The target is polyvinylalcohol dehydrogenase, from bacteria.

Target sequence: MVSHHGGYIIHDGHIYGNHNNGWACLKLDSGEVMWSEKGVGKGSLCYADGMLYTFSEKGGKVGLVTATPDRFEMNGEFSVQGSAQSWAHPVVTGGRLYLRYADNLYCYDVKAH

Starting nanobody, numbered sequentially along the chain: EVQLVESGGGVVQPGGSLRLSCAASGSVSDRYIRAWYRQAPGKQRELVALIFDNGNTYSADSVKGRFTISRVNAKDTVYLQMNSLRPEDTALYYCYMFGDYDDDVYAYWGQGTLVTVSS

This is the structural model for those sequences.
């Protein structure tokens, strides 16, 4: 189950989100810190199909992080910030912003709750 | 660095109410996750309720509708309003905060405040 809470999500008994220095995973039931890593830097995230899309608040970087409490595993990094005129048409559905850039689909959480 | 001090625990009859408070000594940012956990004798510590930096909350199923977590940003204080208390709510209640301090991240725990629900 995935639920969004601003800059954090709850997935499979764990909280994923950013802190001032990066990204962290906490075990919901115990408060145990499973990992904490800088990644692409603080920002926002969304979850899709086993992957956290971590969006840096600076520079438009996105880091693809495996949604697992076992370790921080970043599978890729890309930039989605260009001028607004060079972005493909965004789609908003289910409280999420889907953005197509080049041949990739990107997801942004646009709900406040 | 950051110390958490709980207050408001006590002895109360079933159906009663208590309000727990947790004050942080030192500066905590709005980004901290704040929570209450509890531990009954002989049991594992369990989550009671948690409040995120945007004010959204999450509560354990066992306390939903009865307990409400809240915070006062200007005071670095977190509260747990406990209503309709039951004997199974008897436990040591811990304040918890997670966030950055300087260049590192920390999980901070209070010492606990005891809540006893008995007739």
């Amino acid at each position: 189950m995935v639920s969004h809470h601003g800059g954090y999500i709850i997935h499979d008994g764990h909280i994923y989100g950013n802190h001032n220095n990066g990204w962290a995973c906490l075990k919901l039931d115990s408060g145990e810190v499973m990992w904490s890593e800088k990644g692409v830097g603080k920002g926002s995230l969304c979850y899709a199909d086993g992957m956290l899309y971590t969006f840096s608040e600076k520079g438009g970087k996105v880091g693809l992080v495996t949604a697992t409490p076992d370790r921080f595993e970043m599978n890729g990094e890309f930039s989605v910030q260009g001028s607004a005129q060079s972005w493909a048409h965004p789609v908003v559905t289910g409280g999420r912003l889907y953005l197509r850039y080049a041949d990739n689909l990107y997801c942004y959480d646009v709900k406040a709750h | 660095e950051v110390q958490l001090v709980e207050s408001g625990g006590g002895v109360v009859q079933p159906g009663g109410s208590l309000r727990l408070s947790c004050a942080a000594s030192g500066s905590v940012s709005d980004r901290y996750i704040r929570a209450w956990y509890r531990q009954a004798p002989g049991k594992q510590r369990e989550l009671v309720a948690l409040i995120f930096d945007n004010g959204n909350t999450y509560s354990a199923d066992s306390v939903k509708g009865r307990f409400t977590i809240s915070r006062v940003n200007a005071k670095d204080t977190v509260y747990l309003q406990m209503n309709s208390l039951r004997p199974e709510d008897t436990a040591l209640y811990y304040c918890y905060m997670f966030g950055d301090y300087d260049d590192d991240v920390y999980a901070y725990w209070g010492q606990g405040t005891l809540v006893t629900v008995s007739s």

All the structures and outcomes described here were predicted by computation, and none was measured in an experiment.

## Round 1: Tyr96Asn

Mutating the nanobody's Tyr96 to asparagine brought a large predicted loss. The tyrosine, at the base of CDR3, had rested against target Gly31 and hydrogen-bonded to its backbone. Asparagine can also form hydrogen bonds, but it was probably too short to span that distance, and it found no stable partner. The pose shifted, and binder Asp100 let go of target His19. The starting design remained the incumbent.

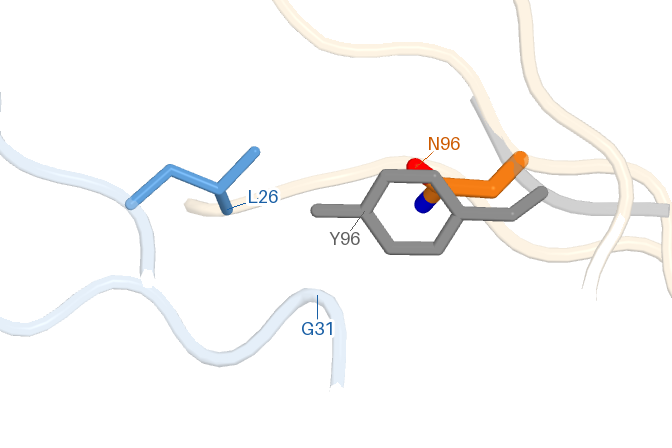
Tyr96Asn beside target Leu26 and Gly31, with the old side chain in gray, the new one in orange and target residues in blue. In every panel, a dashed line is a polar contact in that particular model; the text counts only contacts that most of the models share.

## Round 2: Tyr32His and Arg34Met

Together, Tyr32His and Arg34Met in CDR1 gave a predicted gain. Neither original residue had held a steady contact with the target. Afterwards His32 only grazed target Tyr8 and Met34 still had no partner, so direct contacts did not explain the result. An effect on the shape of the loop was possible, but neither mutation could be credited alone. Both were carried forward in the new incumbent.

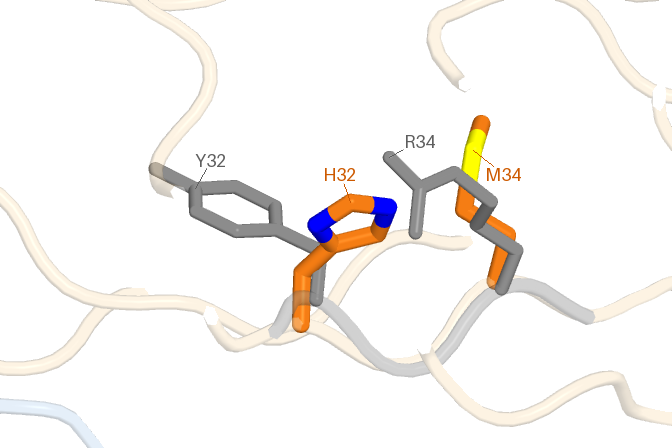
Tyr32His and Arg34Met, with no target residue near enough to draw.

## Round 3: Asp30Asn

Asp30Asn left the prediction essentially unchanged. The mutation removed a negative charge from CDR1 while preserving the size of the side chain. Neither residue engaged the target consistently, which probably explained why the charge mattered so little. The incumbent kept Asp30.

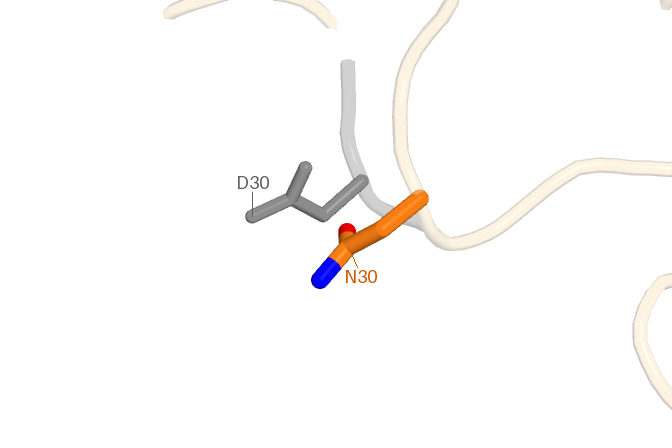
Asp30Asn, with no target residue within drawing range.

## Round 4: Asp102Gly

With Asp102Gly in CDR3, there was neither a predicted gain nor a loss. The aspartate had only brushed target Asn21, whereas the glycine hydrogen-bonded to that residue through its own backbone. The side chain therefore looked dispensable, and the new bond brought no evident benefit. The mutation was not kept.

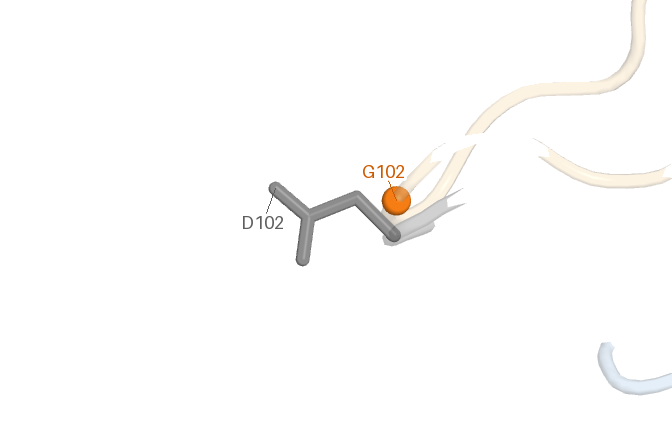
Asp102Gly, shown without target residues because none lies close enough.

## Round 5: Asp53Val and Asn54Ser

The CDR2 pair Asp53Val and Asn54Ser produced a large predicted loss. Asp53 had hydrogen-bonded to target Tyr8, and Asn54 to the backbone of target His5. Valine has no polar side-chain group and serine has a shorter reach than asparagine, and neither maintained a contact. The nanobody moved, bringing its Asn56 and Thr57 to target Tyr8 while its Ile33 came away from target Tyr8 and Ile15. The original polar pair may have fixed the loop's position, though the two mutations could not be judged separately. Both were discarded.

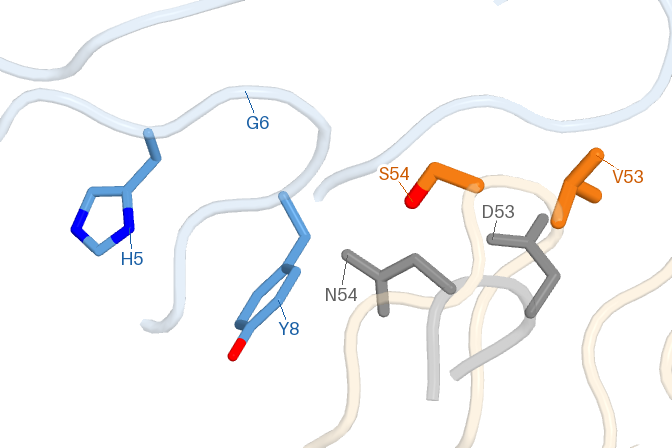
Asp53Val and Asn54Ser near target His5, Gly6 and Tyr8.

## Round 6: Arg31Lys and Thr57Ser

Combining Arg31Lys with Thr57Ser made no appreciable difference to the prediction. Arg31, in CDR1, had hydrogen-bonded to target Asn18 and leaned on His19. Lysine lost that bond but lay along target Asn18, His19 and Asn20, so one long, basic side chain seemed able to stand in for another. In CDR2, threonine and serine at position 57 both skimmed target His5. The incumbent stood.

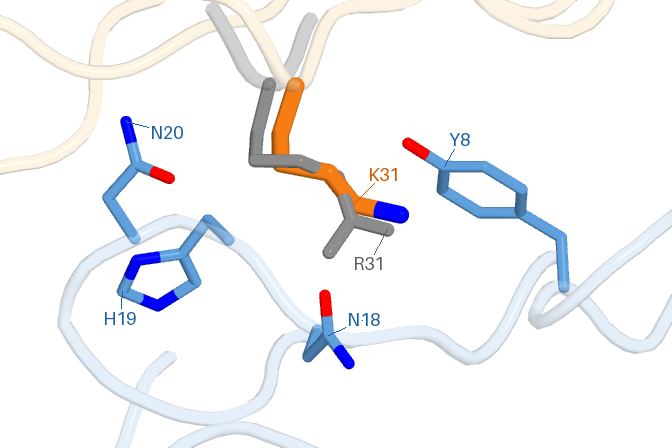
Arg31Lys with target Tyr8, Asn18, His19 and Asn20.

## Round 7: Arg31Lys and Tyr96Arg

A large predicted loss followed when Arg31Lys was paired with Tyr96Arg. This time Lys31 left target Asn18 and His19 and made only glancing contact with Tyr8 and Gly43. Arg96 reproduced the tyrosine's packing and hydrogen bond at target Gly31, yet the rest of CDR3 suffered. Binder Phe98 came off target Val33, and binder Asp100 traded its packing on His19 and Asn20 for a salt bridge with target Lys42.

Since Lys31 had been tolerated in round 6, suspicion fell on Arg96, although it was not tested alone. A flexible, charged chain may reach the same backbone as an aromatic ring without supporting the loop as well. Neither mutation was retained.

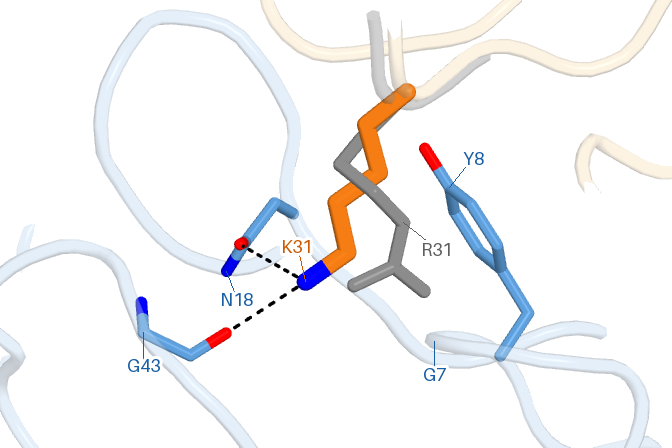
Arg31Lys near target Gly7, Tyr8, Asn18 and Gly43, with the old binder superposed on the new pose.

## Round 8: Leu50Tyr and Asp100Thr

Leu50Tyr and Asp100Thr came out as a predicted loss. In CDR2, the larger Tyr50 packed against target Ile15 and Leu28, which leucine had scarcely reached, but binder Ile33 lost its own contact with Ile15. In CDR3, Thr100 stayed against target His19 and Asn20 and hydrogen-bonded to Asn20, while giving up the aspartate's bonds to His19 and the Asn20 backbone. Either crowding around Ile15 or the altered polar contacts could have been responsible, and the pair was dropped.

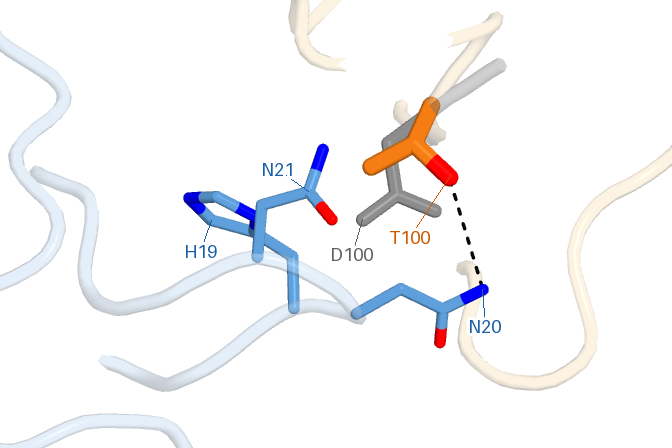
Asp100Thr beside target His19, Asn20 and Asn21.

## Round 9: Asp102Tyr

The prediction held level for Asp102Tyr. The aspartate's faint contact with target Asn21 disappeared, and the ring found nothing to settle against. With glycine and tyrosine both tolerated, this CDR3 side chain appeared to lie outside the working interface. Asp102 stayed.

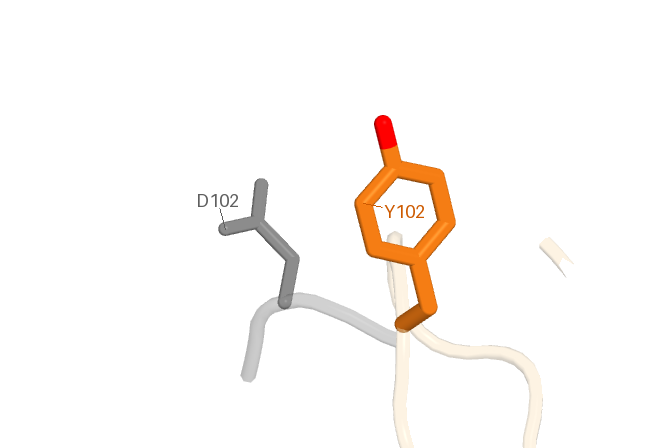
Asp102Tyr, with no target residue close enough to appear.

## Round 10: Asp100Ser

On its own, Asp100Ser had no clear predicted effect. Serine preserved the packing on target His19 and the hydrogen bond to the backbone of Asn20, but lost the bond to His19 and the packing on Asn20. A small polar residue thus seemed sufficient, with no need for a negative charge. That cast some suspicion on Tyr50 in round 8, although branched threonine need not behave like serine. The incumbent was unchanged.

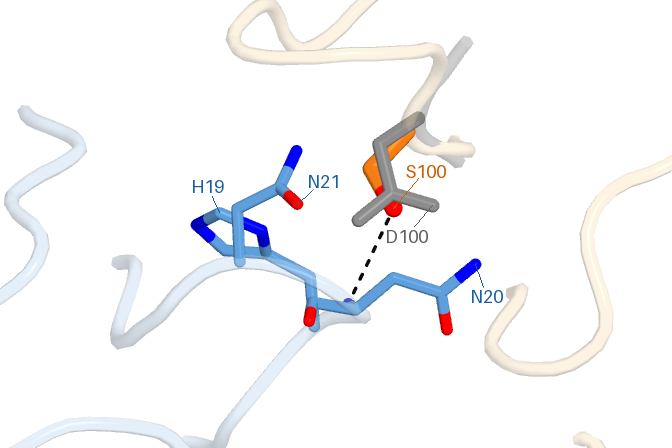
Asp100Ser next to target His19, Asn20 and Asn21.

## Round 11: Tyr58Asn and Asp102Asn

Tyr58Asn with Asp102Asn was a predicted draw with the incumbent. Tyr58, in CDR2, had covered the target's hydrophobic Ile10 and Leu28, and asparagine held on to Ile10 alone. Asn102 made a backbone hydrogen bond to target Asn21, as glycine had done, and binder Phe52 picked up target Ile15. The ring at position 58 seemed replaceable, at least in this combination, but neither mutation was adopted.

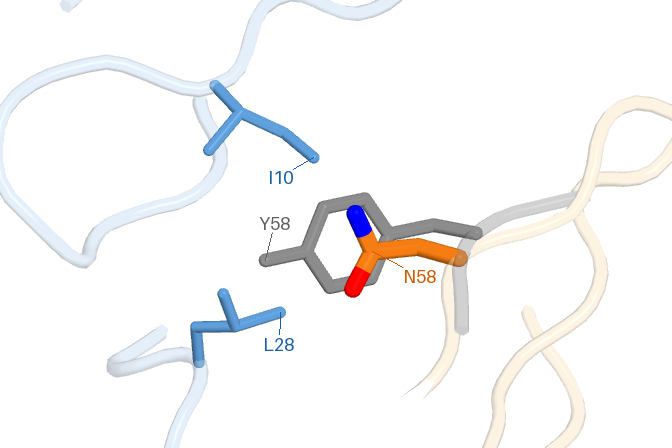
Tyr58Asn alongside target Ile10 and Leu28.

## Round 12: Tyr58Ser

Shortening the same residue further, with Tyr58Ser, led to a predicted loss. Serine kept contact with neither Ile10 nor Leu28 on the target. New contacts elsewhere, from binder Arg45 to the backbone of target Ser30 and from binder Phe98 to target Tyr8, did not compensate. Read with the asparagine variant, this suggested that position 58 needed enough length to reach Ile10. The tyrosine was retained.

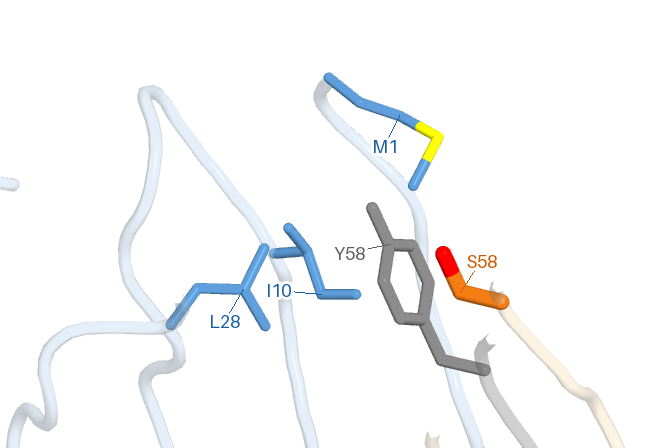
Tyr58Ser with target Met1, Ile10 and Leu28.

## Round 13: Phe52Ser

Phe52Ser in CDR2 caused a large predicted loss. The phenylalanine had lain against target His5, Tyr8 and Ile10, a group of rings and aliphatic carbon well suited to a broad nonpolar partner. Serine touched only Tyr8, presumably leaving much of that surface uncovered. A new salt bridge between binder Arg31 and target Glu57 did not rescue the design, and Phe52 remained.

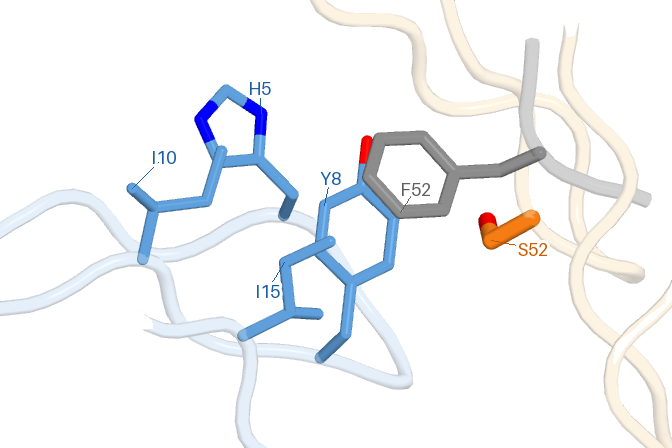
Phe52Ser among target His5, Tyr8, Ile10 and Ile15.

## Round 14: Ala107Val

Ala107Val, toward the end of CDR3, yielded a predicted gain. Valine, like alanine, only just reached target Gly31 and Val33, so its own contacts offered little explanation. Elsewhere, binder Phe52 added packing on target Ile15 and binder Asp53 on target Tyr8, while binder Arg31 came near the like-charged target Lys42. Those packing contacts had also appeared in variants that brought no gain. The branched side chain may instead have steadied CDR3, but that was conjecture. Val107 joined His32 and Met34 in the incumbent.

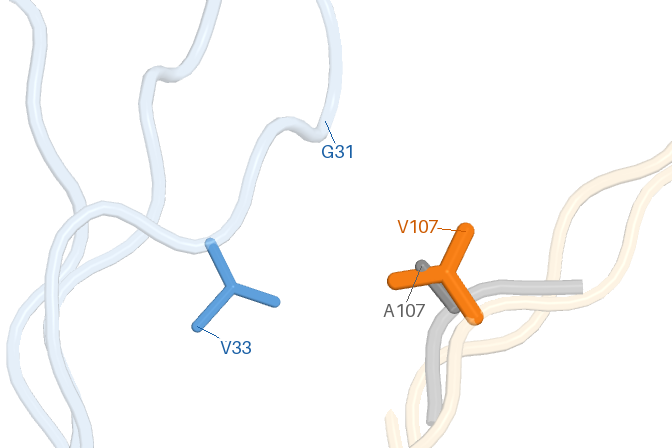
Ala107Val near target Gly31 and Val33.

## Round 15: Ile33Ser

For Ile33Ser in CDR1, the outcome was a large predicted loss. Isoleucine had packed against target Tyr8 and Ile15, both of which binder Phe52 also touched, and the small, polar serine held neither. The pose changed, with binder Arg31 leaving target Asn18 and His19 and binder Phe52 leaving target His5. Ile33 therefore looked like a hydrophobic anchor that positioned its neighbors, and it was kept.

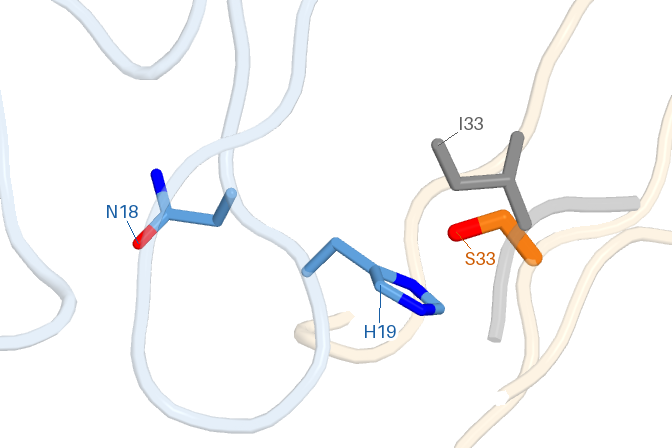
Ile33Ser with target Asn18 and His19, the old binder overlaid on the new pose.

## Round 16: Arg31Val

Arg31Val registered as neither a predicted gain nor a loss. In the incumbent, the arginine hydrogen-bonded to target Asn18, packed on His19, Asn20 and Lys42, and formed a salt bridge with Glu57. Valine did none of this, and binder Ile33 also slipped off target Tyr8. However, binder Asp30 and His32 now packed on target Asn20 and His19, respectively, and any repulsion between arginine and Lys42 was gone. These changes may have offset the losses, so a well-connected residue was not necessarily an essential one. The incumbent kept Arg31.

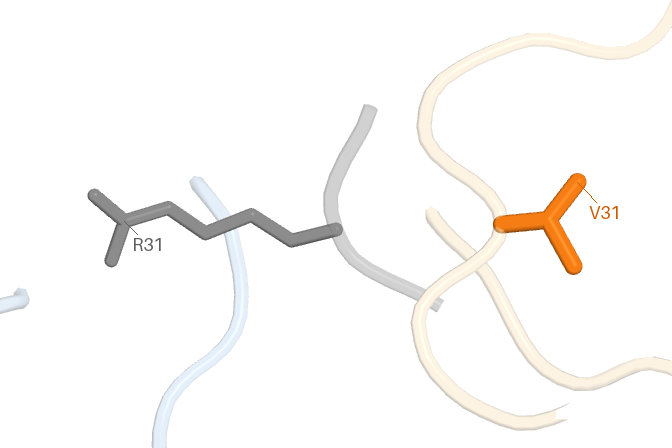
Arg31Val with the old binder laid over the new pose and no target residue near enough to draw.

## Round 17: Phe52Val and Asn56Leu

Introducing Phe52Val and Asn56Leu into CDR2 resulted in a predicted loss. Of the phenylalanine's target partners, now His5, Tyr8 and Ile15, valine retained only Tyr8. Asn56 had packed on target His5 and hydrogen-bonded to its backbone, whereas leucine, whose side chain cannot form such a bond, merely brushed Tyr8. In the framework, binder Tyr37 also lost its packing on target Asp29. Both mutations weakened contact with His5, so the blame could not be divided, and neither was carried forward.

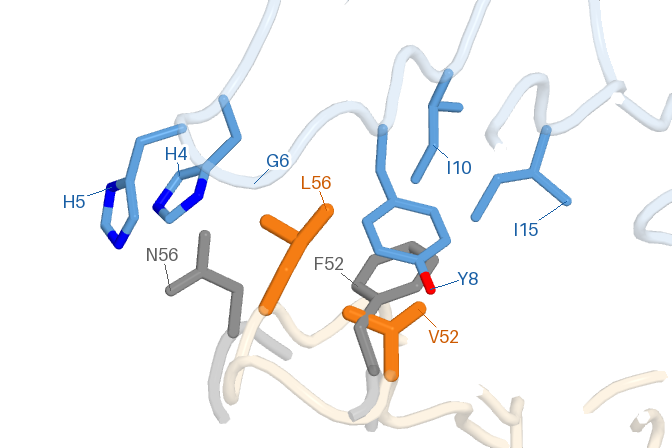
Phe52Val and Asn56Leu with target His4, His5, Gly6, Tyr8, Ile10 and Ile15.

## Round 18: Tyr96Asn

Tyr96Asn, now made in the incumbent carrying His32, Met34 and Val107, again gave a large predicted loss. The packing and backbone hydrogen bond at target Gly31 vanished as before. Binder Phe98 moved against Gly31, but binder Ile33, Asp100 and Val105 lost contacts with target Ile15, Asn20 and Ser36, respectively. The same result in two backgrounds strengthened the case that the tyrosine supported the wider interface, and it stayed.

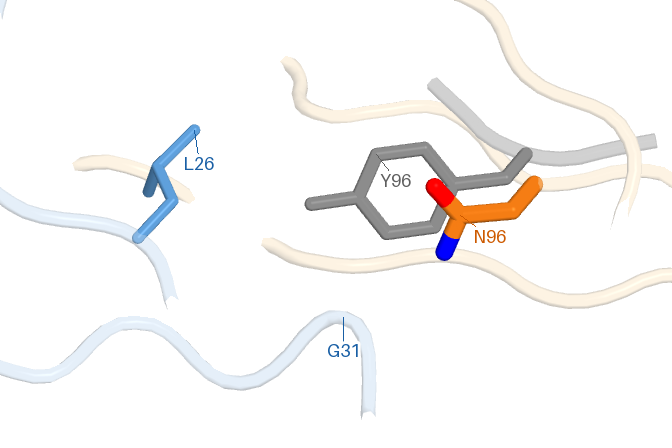
Tyr96Asn in the vicinity of target Leu26 and Gly31.

## Round 19: Phe52Leu

A predicted loss came with Phe52Leu. Leucine packed on target Tyr8 but missed His5 and Ile15, and binder Ile33 lost Ile15 as well. Serine, valine and leucine had all been reduced to Tyr8 alone, which suggested that hydrophobicity was insufficient without the breadth of the aromatic ring. The incumbent was left as it was.

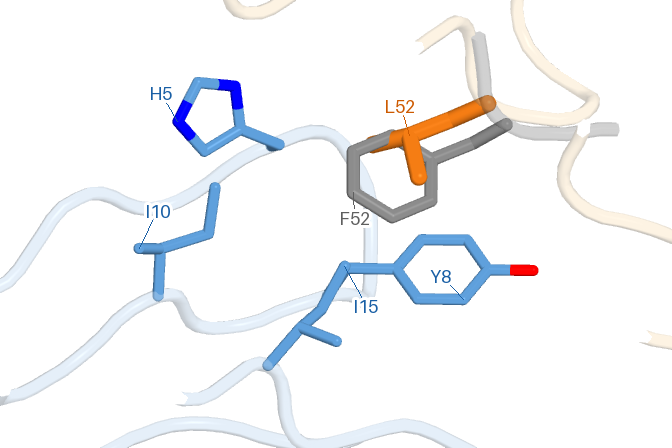
Phe52Leu facing target His5, Tyr8, Ile10 and Ile15.

## What the target wants from a binder

The best design overall was the incumbent from round 14, carrying Tyr32His, Arg34Met and Ala107Val. It represented a predicted gain over the starting nanobody, and its interface was modelled with confidence.

Final sequence: EVQLVESGGGVVQPGGSLRLSCAASGSVSDRHIMAWYRQAPGKQRELVALIFDNGNTYSADSVKGRFTISRVNAKDTVYLQMNSLRPEDTALYYCYMFGDYDDDVYVYWGQGTLVTVSS

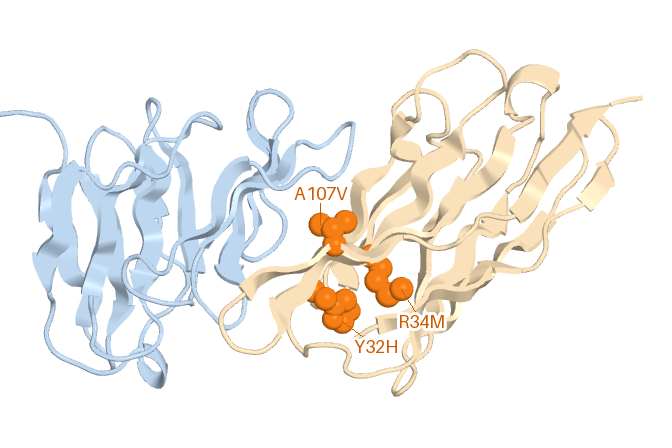
The final complex, with the target in pale blue, the binder in pale orange and the side chains that differ from the start as orange spheres.

The predictions favored a hydrophobic cluster around target Tyr8 and Ile15, built from binder Ile33 and an aromatic Phe52 that also reached target His5. They favored tyrosine at binder position 96, against target Gly31, and a side chain at 58 long enough to meet target Ile10. Polar Asp53, Asn54 and Asn56 in CDR2 suited the target's Tyr8 and the exposed backbone at His5 and Gly6, though they were changed only in combinations. Binder Tyr37 and Leu47 lay along the target's Leu28–Gly31 loop, and binder Phe98 against target His19, Leu26 and Val33, but none of these was mutated.

Binder positions 30, 31 and 102 were permissive, and 100 accepted serine. The predicted gains came from the margins, with His32 and Met34 together and with Val107, for reasons the contacts left open. What the predictions argued against was shrinking the anchors at 33, 52 and 96, cutting 58 back to serine, or stripping CDR2 of its hydrogen bonds, even when new contacts appeared elsewhere.